User: The target is a DUF1292 domain-containing protein from Eubacteriales.

Target sequence: MSYKILYEDNTEIAEYEAVNKGYRNDVIVIIDNRKYKLYITDMIRLHQDFDSEIDDYGIYQNEPNTIIVKEVSKHEIDKTINYLIKEGFFDKLGCSV

Starting minibinder: DDDDDEDSRYSKKEKAEFADFLERALAAAERAKKNQGPAVVQRFKKLLLLALLQIADLDFDDLGFDDLDDEELDKKLKEALDSVRELAAQ

Co-folded model of the target and the binder:
């Protein structure tokens, strides 16, 4: 089945900023009319955020739909989401209605 | 080292740093099972496994996430972490 990736801000400036910040939260994946709002992070940003919260909760819980990519670019996001869809990752997530 | 010869996406130093972070994250996930809820912990562990695969430059298709129970997920996480550490320690 096909899927579609939507960006609320699809400009090159938005992508440049997301790559530099290591994070973006305006990505929506549509699979069979199911919509998933995703929080995209690279490993550096995830590491920084996790260290700040590890002692409070024992685990990082910022967002349950966090997707980790090598770089927060459209290319790496598409590559990772395509893989996750093929592996059924989204079937096990709570569907965002 | 990680020169022009290979398209490794992460250097040995980066792999070592991420492996240490991910090991801490896995330990935190084990502690959290008692307090959090297994579905949240399972999703977090799957995210960590995906990160380990990208760090180790392994094929994503080898894992088959769709049928992993908790014990298999923990086993694959340990195996992937060990692989990243071996690559980082060369």
């Amino acid at each position: 089945m096909s899927y579609k990736i939507l960006y609320e801000d699809n400009t090159e400036i938005a992508e440049y900023e997301a790559v530099n910040k290591g994070y973006r939260n305006d990505v929506i994946v549509i699979i069979d009319n199911r919509k998933y709002k995703l929080y995209i992070t690279d490993m550096i940003r995830l590491h920084q955020d996790f260290d700040s919260e590890i002692d409070d909760y024992g685990i990082y819980q910022n967002e349950p739909n966090t997707i980790i990519v090598k770089e927060v670019s459209k290319h790496e996001i598409d590559k990772t989401i395509n893989y996750l869809i093929k592996e059924g990752f989204f079937d096990k997530l709570g569907c965002s209605v | 080292d990680d020169d022009d010869d290979e398209d490794s996406r992460y250097s040995k130093k980066e792999k070592a740093e991420f492996a240490d972070f991910l090991e801490r994250a896995l330990a935190a996930a084990e502690r959290a099972k008692k307090n959090q809820g297994p579905a949240v912990v399972q999703r977090f562990k799957k995210l960590l496994l995906l990160a380990l695969l990208q760090i180790a430059d392994l094929d994503f298709d080898d894992l088959g996430f769709d049928d992993l129970d908790d014990e298999e997920l923990d086993k694959k996480l340990k195996e992937a972490l060990d692989s990243v550490r071996e690559l980082a320690a060369q």

Advisor: Every structure and binding outcome here comes from prediction, not measurement.

User: What does L63->I do? This binder loop leucine grazes target Y83 and E87.

Advisor: Predicted binding is unchanged, so the template stays. Isoleucine makes no lasting contact, suggesting this position contributes little.

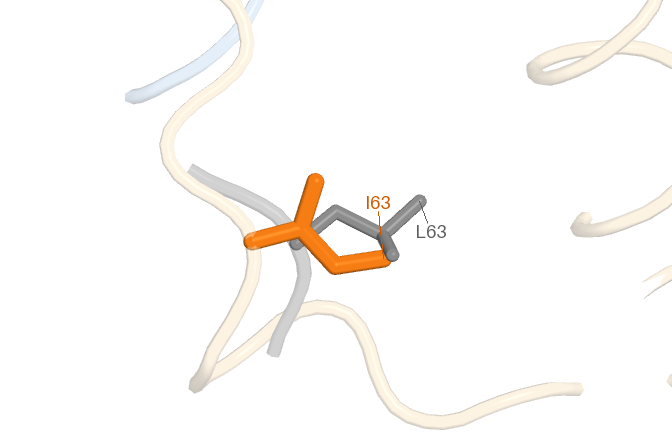
L63->I, with the old binder overlaid on the new pose and no target residue close enough to draw; close-ups show old side chains gray, new ones orange and target residues blue. Here and below, any dashes link polar atoms that lie close in one sampled model; the text goes by what most predictions agree on, which may be fewer bonds.

User: What about F21->Y, L22->M and A25->Y in the first helix? F21 rests on target M43, L46, H47 and F50, L22 on M43, and A25 on F50.

Advisor: The set is predicted to be harmless, but is not kept. Y21 retains only target H47, M22 skims M43, and Y25 still meets F50. This face seems to tolerate some repacking.

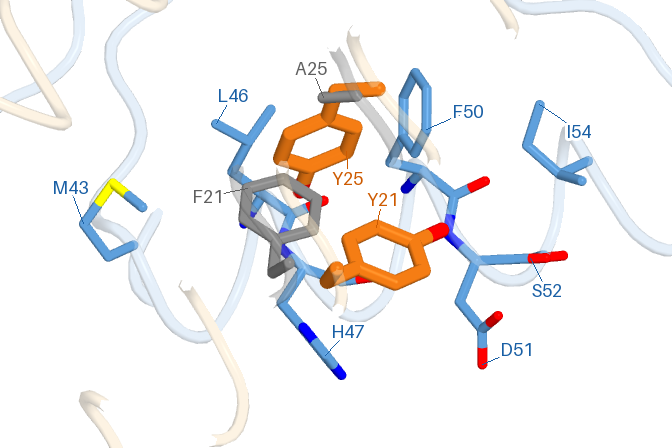
F21->Y and A25->Y beside target M43, L46, H47 and F50.

User: And A28->T, where the same helix lies against target F50?

Advisor: There is no predicted gain or loss, and the template stands. Threonine fits against target F50 and reaches I54, apparently to little effect.

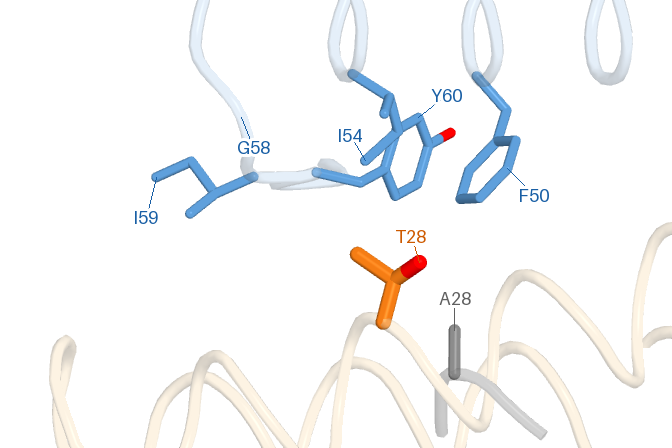
A28->T with target F50, I54 and Y60.

User: How about R24->P, F44->W and K46->S? R24 hydrogen-bonds to target H47 and salt-bridges D51. In the second helix, F44 touches target F50 and Y60, while K46 has no stable partner.

Advisor: Predicted binding is unchanged, so none is adopted. W44 meets target F50 and N62, while P24 and S46 make no lasting contact. Arginine's polar bonds seem dispensable here, although proline usually strains a helix.

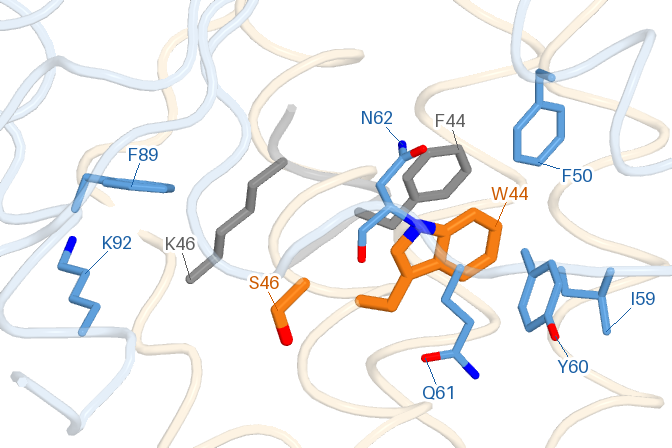
F44->W and K46->S near target F50, Y60, N62 and F89.

User: What follows from F21->K and F65->Y? F21 covers the patch around target L46 and F50, and the loop backbone at F65 hydrogen-bonds to target K92.

Advisor: The pair is predicted to weaken binding and is dropped. No reliable pose emerges. Putting a charge on a largely hydrophobic patch may be costly, but the two effects cannot be separated.

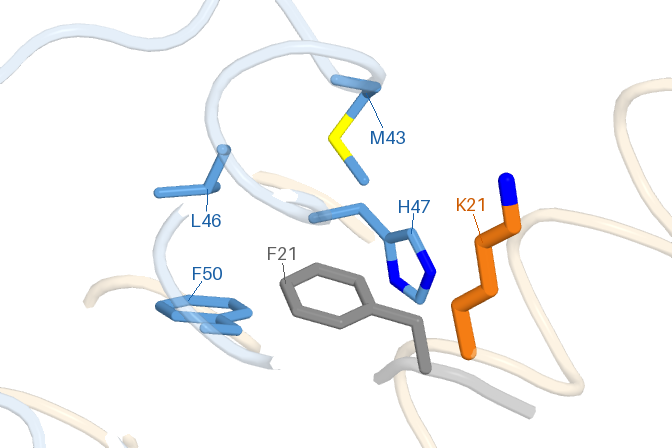
F21->K with target M43, L46, H47 and F50.

User: And L47->Q? This second-helix leucine sits against target T66, I68 and F89.

Advisor: That gives a large predicted gain and becomes the template. Glutamine keeps those contacts, adds target I67 and hydrogen-bonds to the backbone of I68. Its amide probably satisfies an exposed strand backbone group, which leucine cannot do. Binder Q36 also gains hydrogen bonds to target N62.

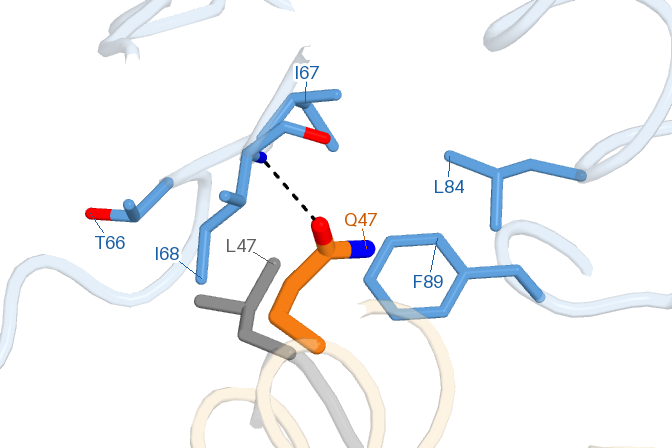
L47->Q beside target T66, I67, I68 and F89.

User: What about A51->G, F60->Y and D61->Q? A51, in the second helix, touches target I68. In the loop, F60 has a backbone hydrogen bond to target Y83, and D61 grazes E87.

Advisor: Predicted binding holds level, and the template stays. G51 only brushes target M43. Binder Y60 keeps the bond and leans on target Y83, while Q61 skims Y83 and E87. Better loop contact could be offsetting glycine's poorer packing.

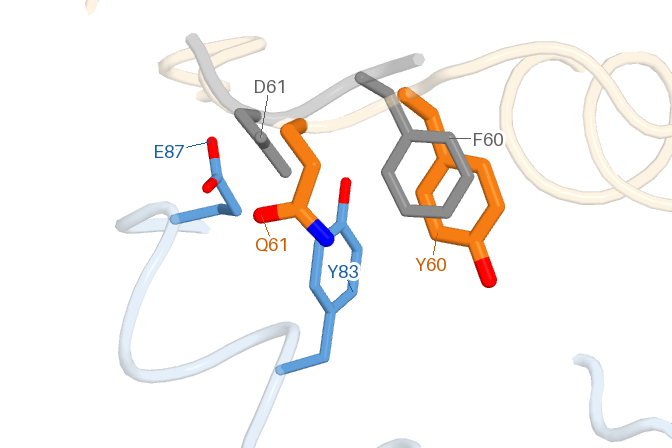
F60->Y and D61->Q with target Y83 and E87.

User: How do Y10->H and F65->A fare? Y10, in an early loop, brushes target K70. F65 now nestles against target L84, E87 and F89, sharing a backbone hydrogen bond with E87.

Advisor: Predicted binding is greatly reduced, so both are discarded. H10 grazes target M43 and K70, A65 loses its hold, and the binder shifts. Removing the large hydrophobic ring is the likelier cause, though it is not isolated.

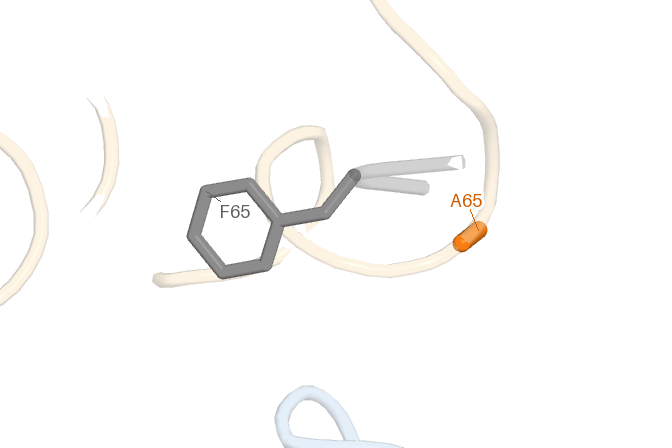
F65->A, with the old binder overlaid on the new pose and no target residue close enough to draw.

User: And V41->Y, K46->I and F65->K? V41, in the second helix, skims target N62, K46 now touches F89, and F65 lies on L84, E87 and F89.

Advisor: These bring a large predicted loss and are not kept. Y41 finds no partner, I46 stays on target F89, and K65 merely brushes E87. The pose moves, and binder Q36 loses target N62. Lysine may be a poor substitute on a hydrophobic surface, even near a glutamate.

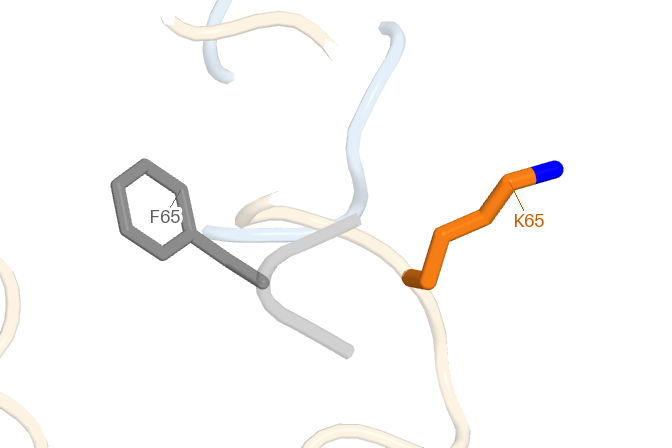
F65->K, with the old binder overlaid on the new pose and no target residue close enough to draw.

User: What about A25->V and K46->N, which touch target F50 and F89 respectively?

Advisor: They are predicted to be very harmful, and the template stands. With no dependable pose, contacts cannot explain why. Both new residues favor helices less than those they replace, which might contribute.

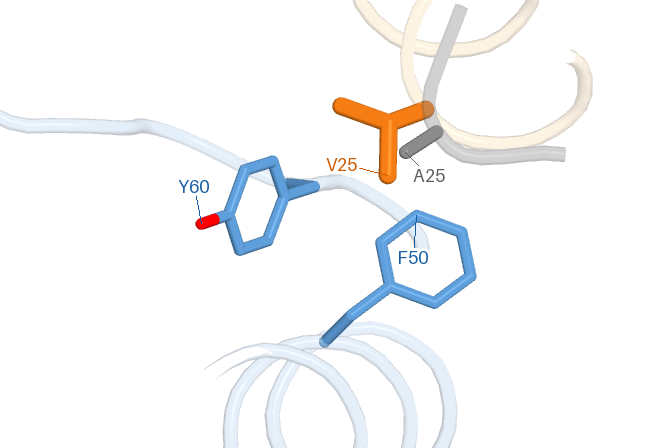
A25->V with target F50 and Y60.

User: What do F21->G, L48->I and F65->A do? F21 covers target M43, L46, H47 and F50, L48 in the second helix grazes I68, and F65 lies on L84, E87 and F89.

Advisor: The predicted loss is large, so they are dropped. The binder shifts: I48 meets target F50, G21 scarcely reaches H47, and A65 has no stable partner. Stripping both rings probably leaves too much hydrophobic surface uncovered.

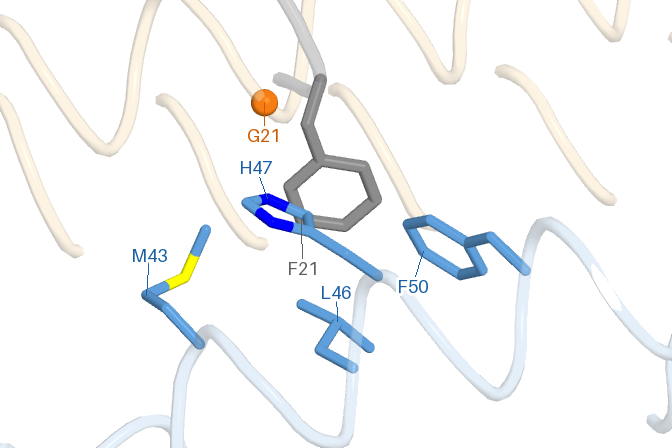
F21->G beside target M43, L46, H47 and F50.

User: How about F60->Y, D61->Q and D66->G? F60 bonds to target Y83 through its backbone, and D61 grazes E87. D66 sits against target D91, with a backbone hydrogen bond to K92.

Advisor: Predicted binding is improved, making this the template. Binder Y60 adds packing on target Y83, Q61 skims Y83 and E87, and G66 keeps the K92 bond without facing D91 with a like charge. Less repulsion is a plausible reason. The first two changes were neutral alongside A51->G, which points toward D66->G without isolating it.

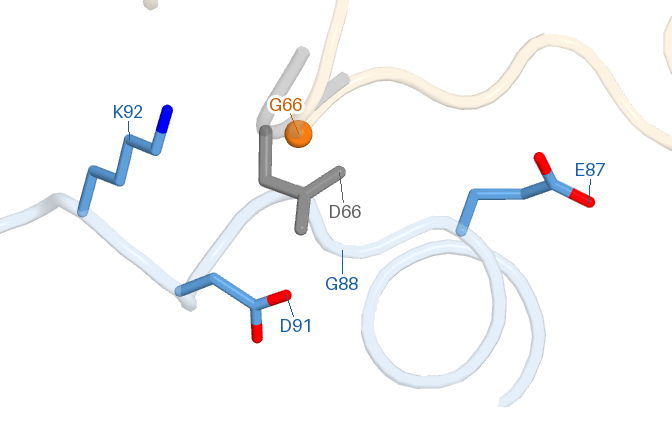
D66->G near target E87, G88, D91 and K92.

User: And R24->Y, Q47->M and D62->E? R24 engages target H47, F50 and D51, and Q47 bonds to the I68 backbone. The loop backbone at D62 bonds to target E87.

Advisor: Together they are predicted to weaken binding and are set aside. E62 keeps its bond, but Y24 retains only target F50. M47 contacts target I67, I68, L84 and F89 without the hydrogen bond. That missing bond is a likely cause, since leucine here also fared worse than glutamine.

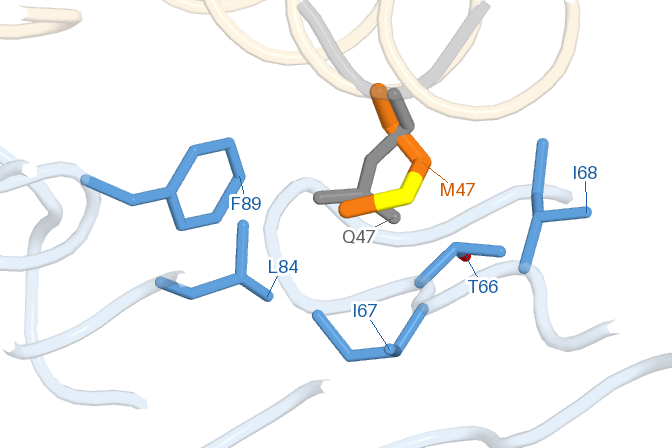
Q47->M with target T66, I67, I68, L84 and F89.

User: What does A25->L do on its own, at the contact with target F50?

Advisor: It is predicted to be harmful, so alanine stays. Leucine reaches target L46, F50 and Y60, but binder F44 loses target L46 and binder G66 loses its K92 bond. It may disturb neighboring packing, though size alone is no explanation, since tyrosine was tolerated in an earlier combination.

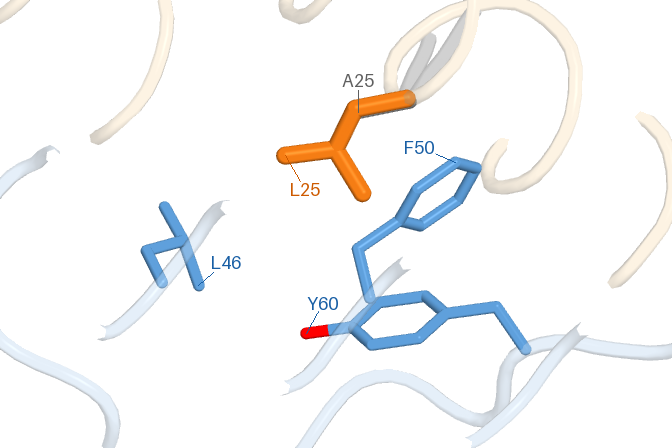
A25->L beside target L46, F50 and Y60.

User: What about F18->L, L26->I and F65->L? In the first helix, F18 touches target M43 and L26 has no stable partner. F65 lies on target L84, E87 and F89.

Advisor: The result is a predicted gain and a new template. L18 covers target M43 and I44, I26 stays free, and L65 meets Y83 and E87 with a backbone bond to E87. Binder R9 gains a salt bridge to target E71, and Q47 a bond to the T66 backbone. Leucine seems to supply enough hydrophobic bulk at 65, though no single change can take the credit.

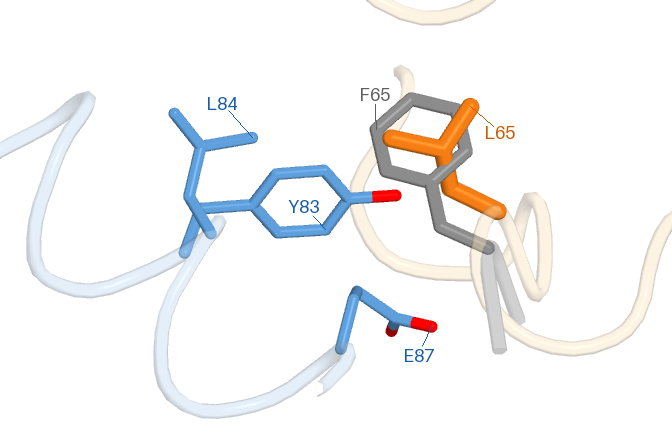
F65->L with target Y83, L84 and E87, the old binder overlaid on the new pose.

User: And R43->L with D59->N? R43, in the second helix, touches target F89, while the loop residue D59 has no lasting contact.

Advisor: The pair is predicted to be helpful and is kept. L43 spreads across target F89, K92 and L93, and N59 remains unengaged. Leucine probably suits this greasy patch better and removes a positive charge near K92, although binder K46 now lies close to that lysine. N59 may contribute too.

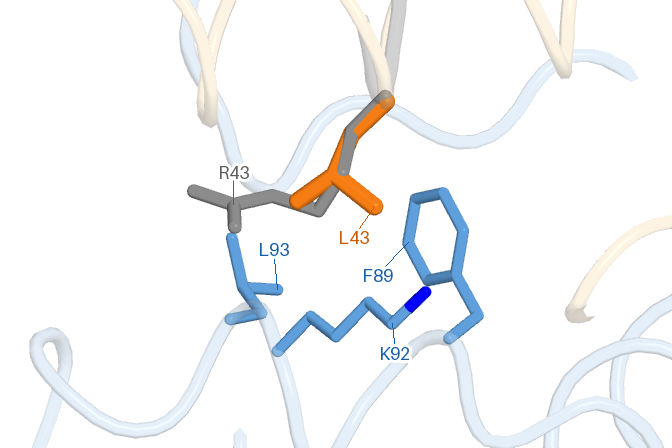
R43->L beside target F89, K92 and L93.

User: Which design is best overall?

Advisor: That latest template, which has a confidently modelled interface and a large predicted gain over the start. It carries F18->L, L26->I, R43->L, L47->Q, D59->N, F60->Y, D61->Q, F65->L and D66->G.

Final sequence: DDDDDEDSRYSKKEKAELADFLERAIAAAERAKKNQGPAVVQLFKKQLLLALLQIADLNYQDLGLGDLDDEELDKKLKEALDSVRELAAQ

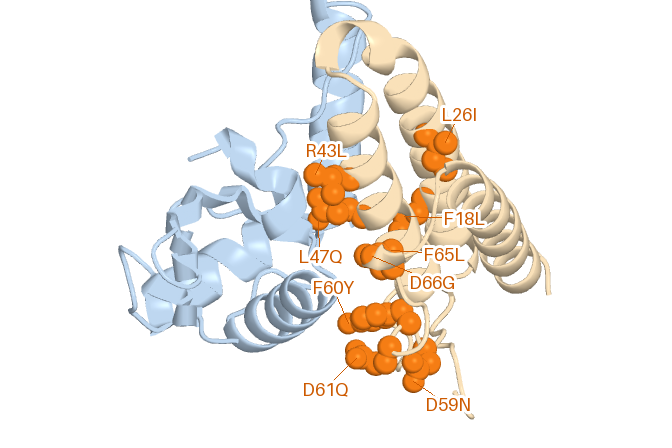
The final complex, with the target pale blue, the binder pale orange and side chains that differ from the start as orange spheres.

User: What does this target want from a binder?

Advisor: Most clearly, the predictions favor glutamine at binder 47, bonding to the strand backbone at target T66 and I68. The remaining preferences come mostly from combined changes and are less certain.

They favor an aromatic ring at binder 21 and alanine at 25 against the target F50 patch, leucine at 18 on target M43 and I44, and leucine at 43 on target F89 and L93. In the loop, they favor tyrosine at binder 60 against target Y83, leucine or phenylalanine at 65, and uncharged residues at 61 and 66 near the target's acidic E87 and D91.

They argue against lysine or very small residues at binder 21 and 65, leucine or possibly valine at 25, and a purely hydrophobic side chain at 47.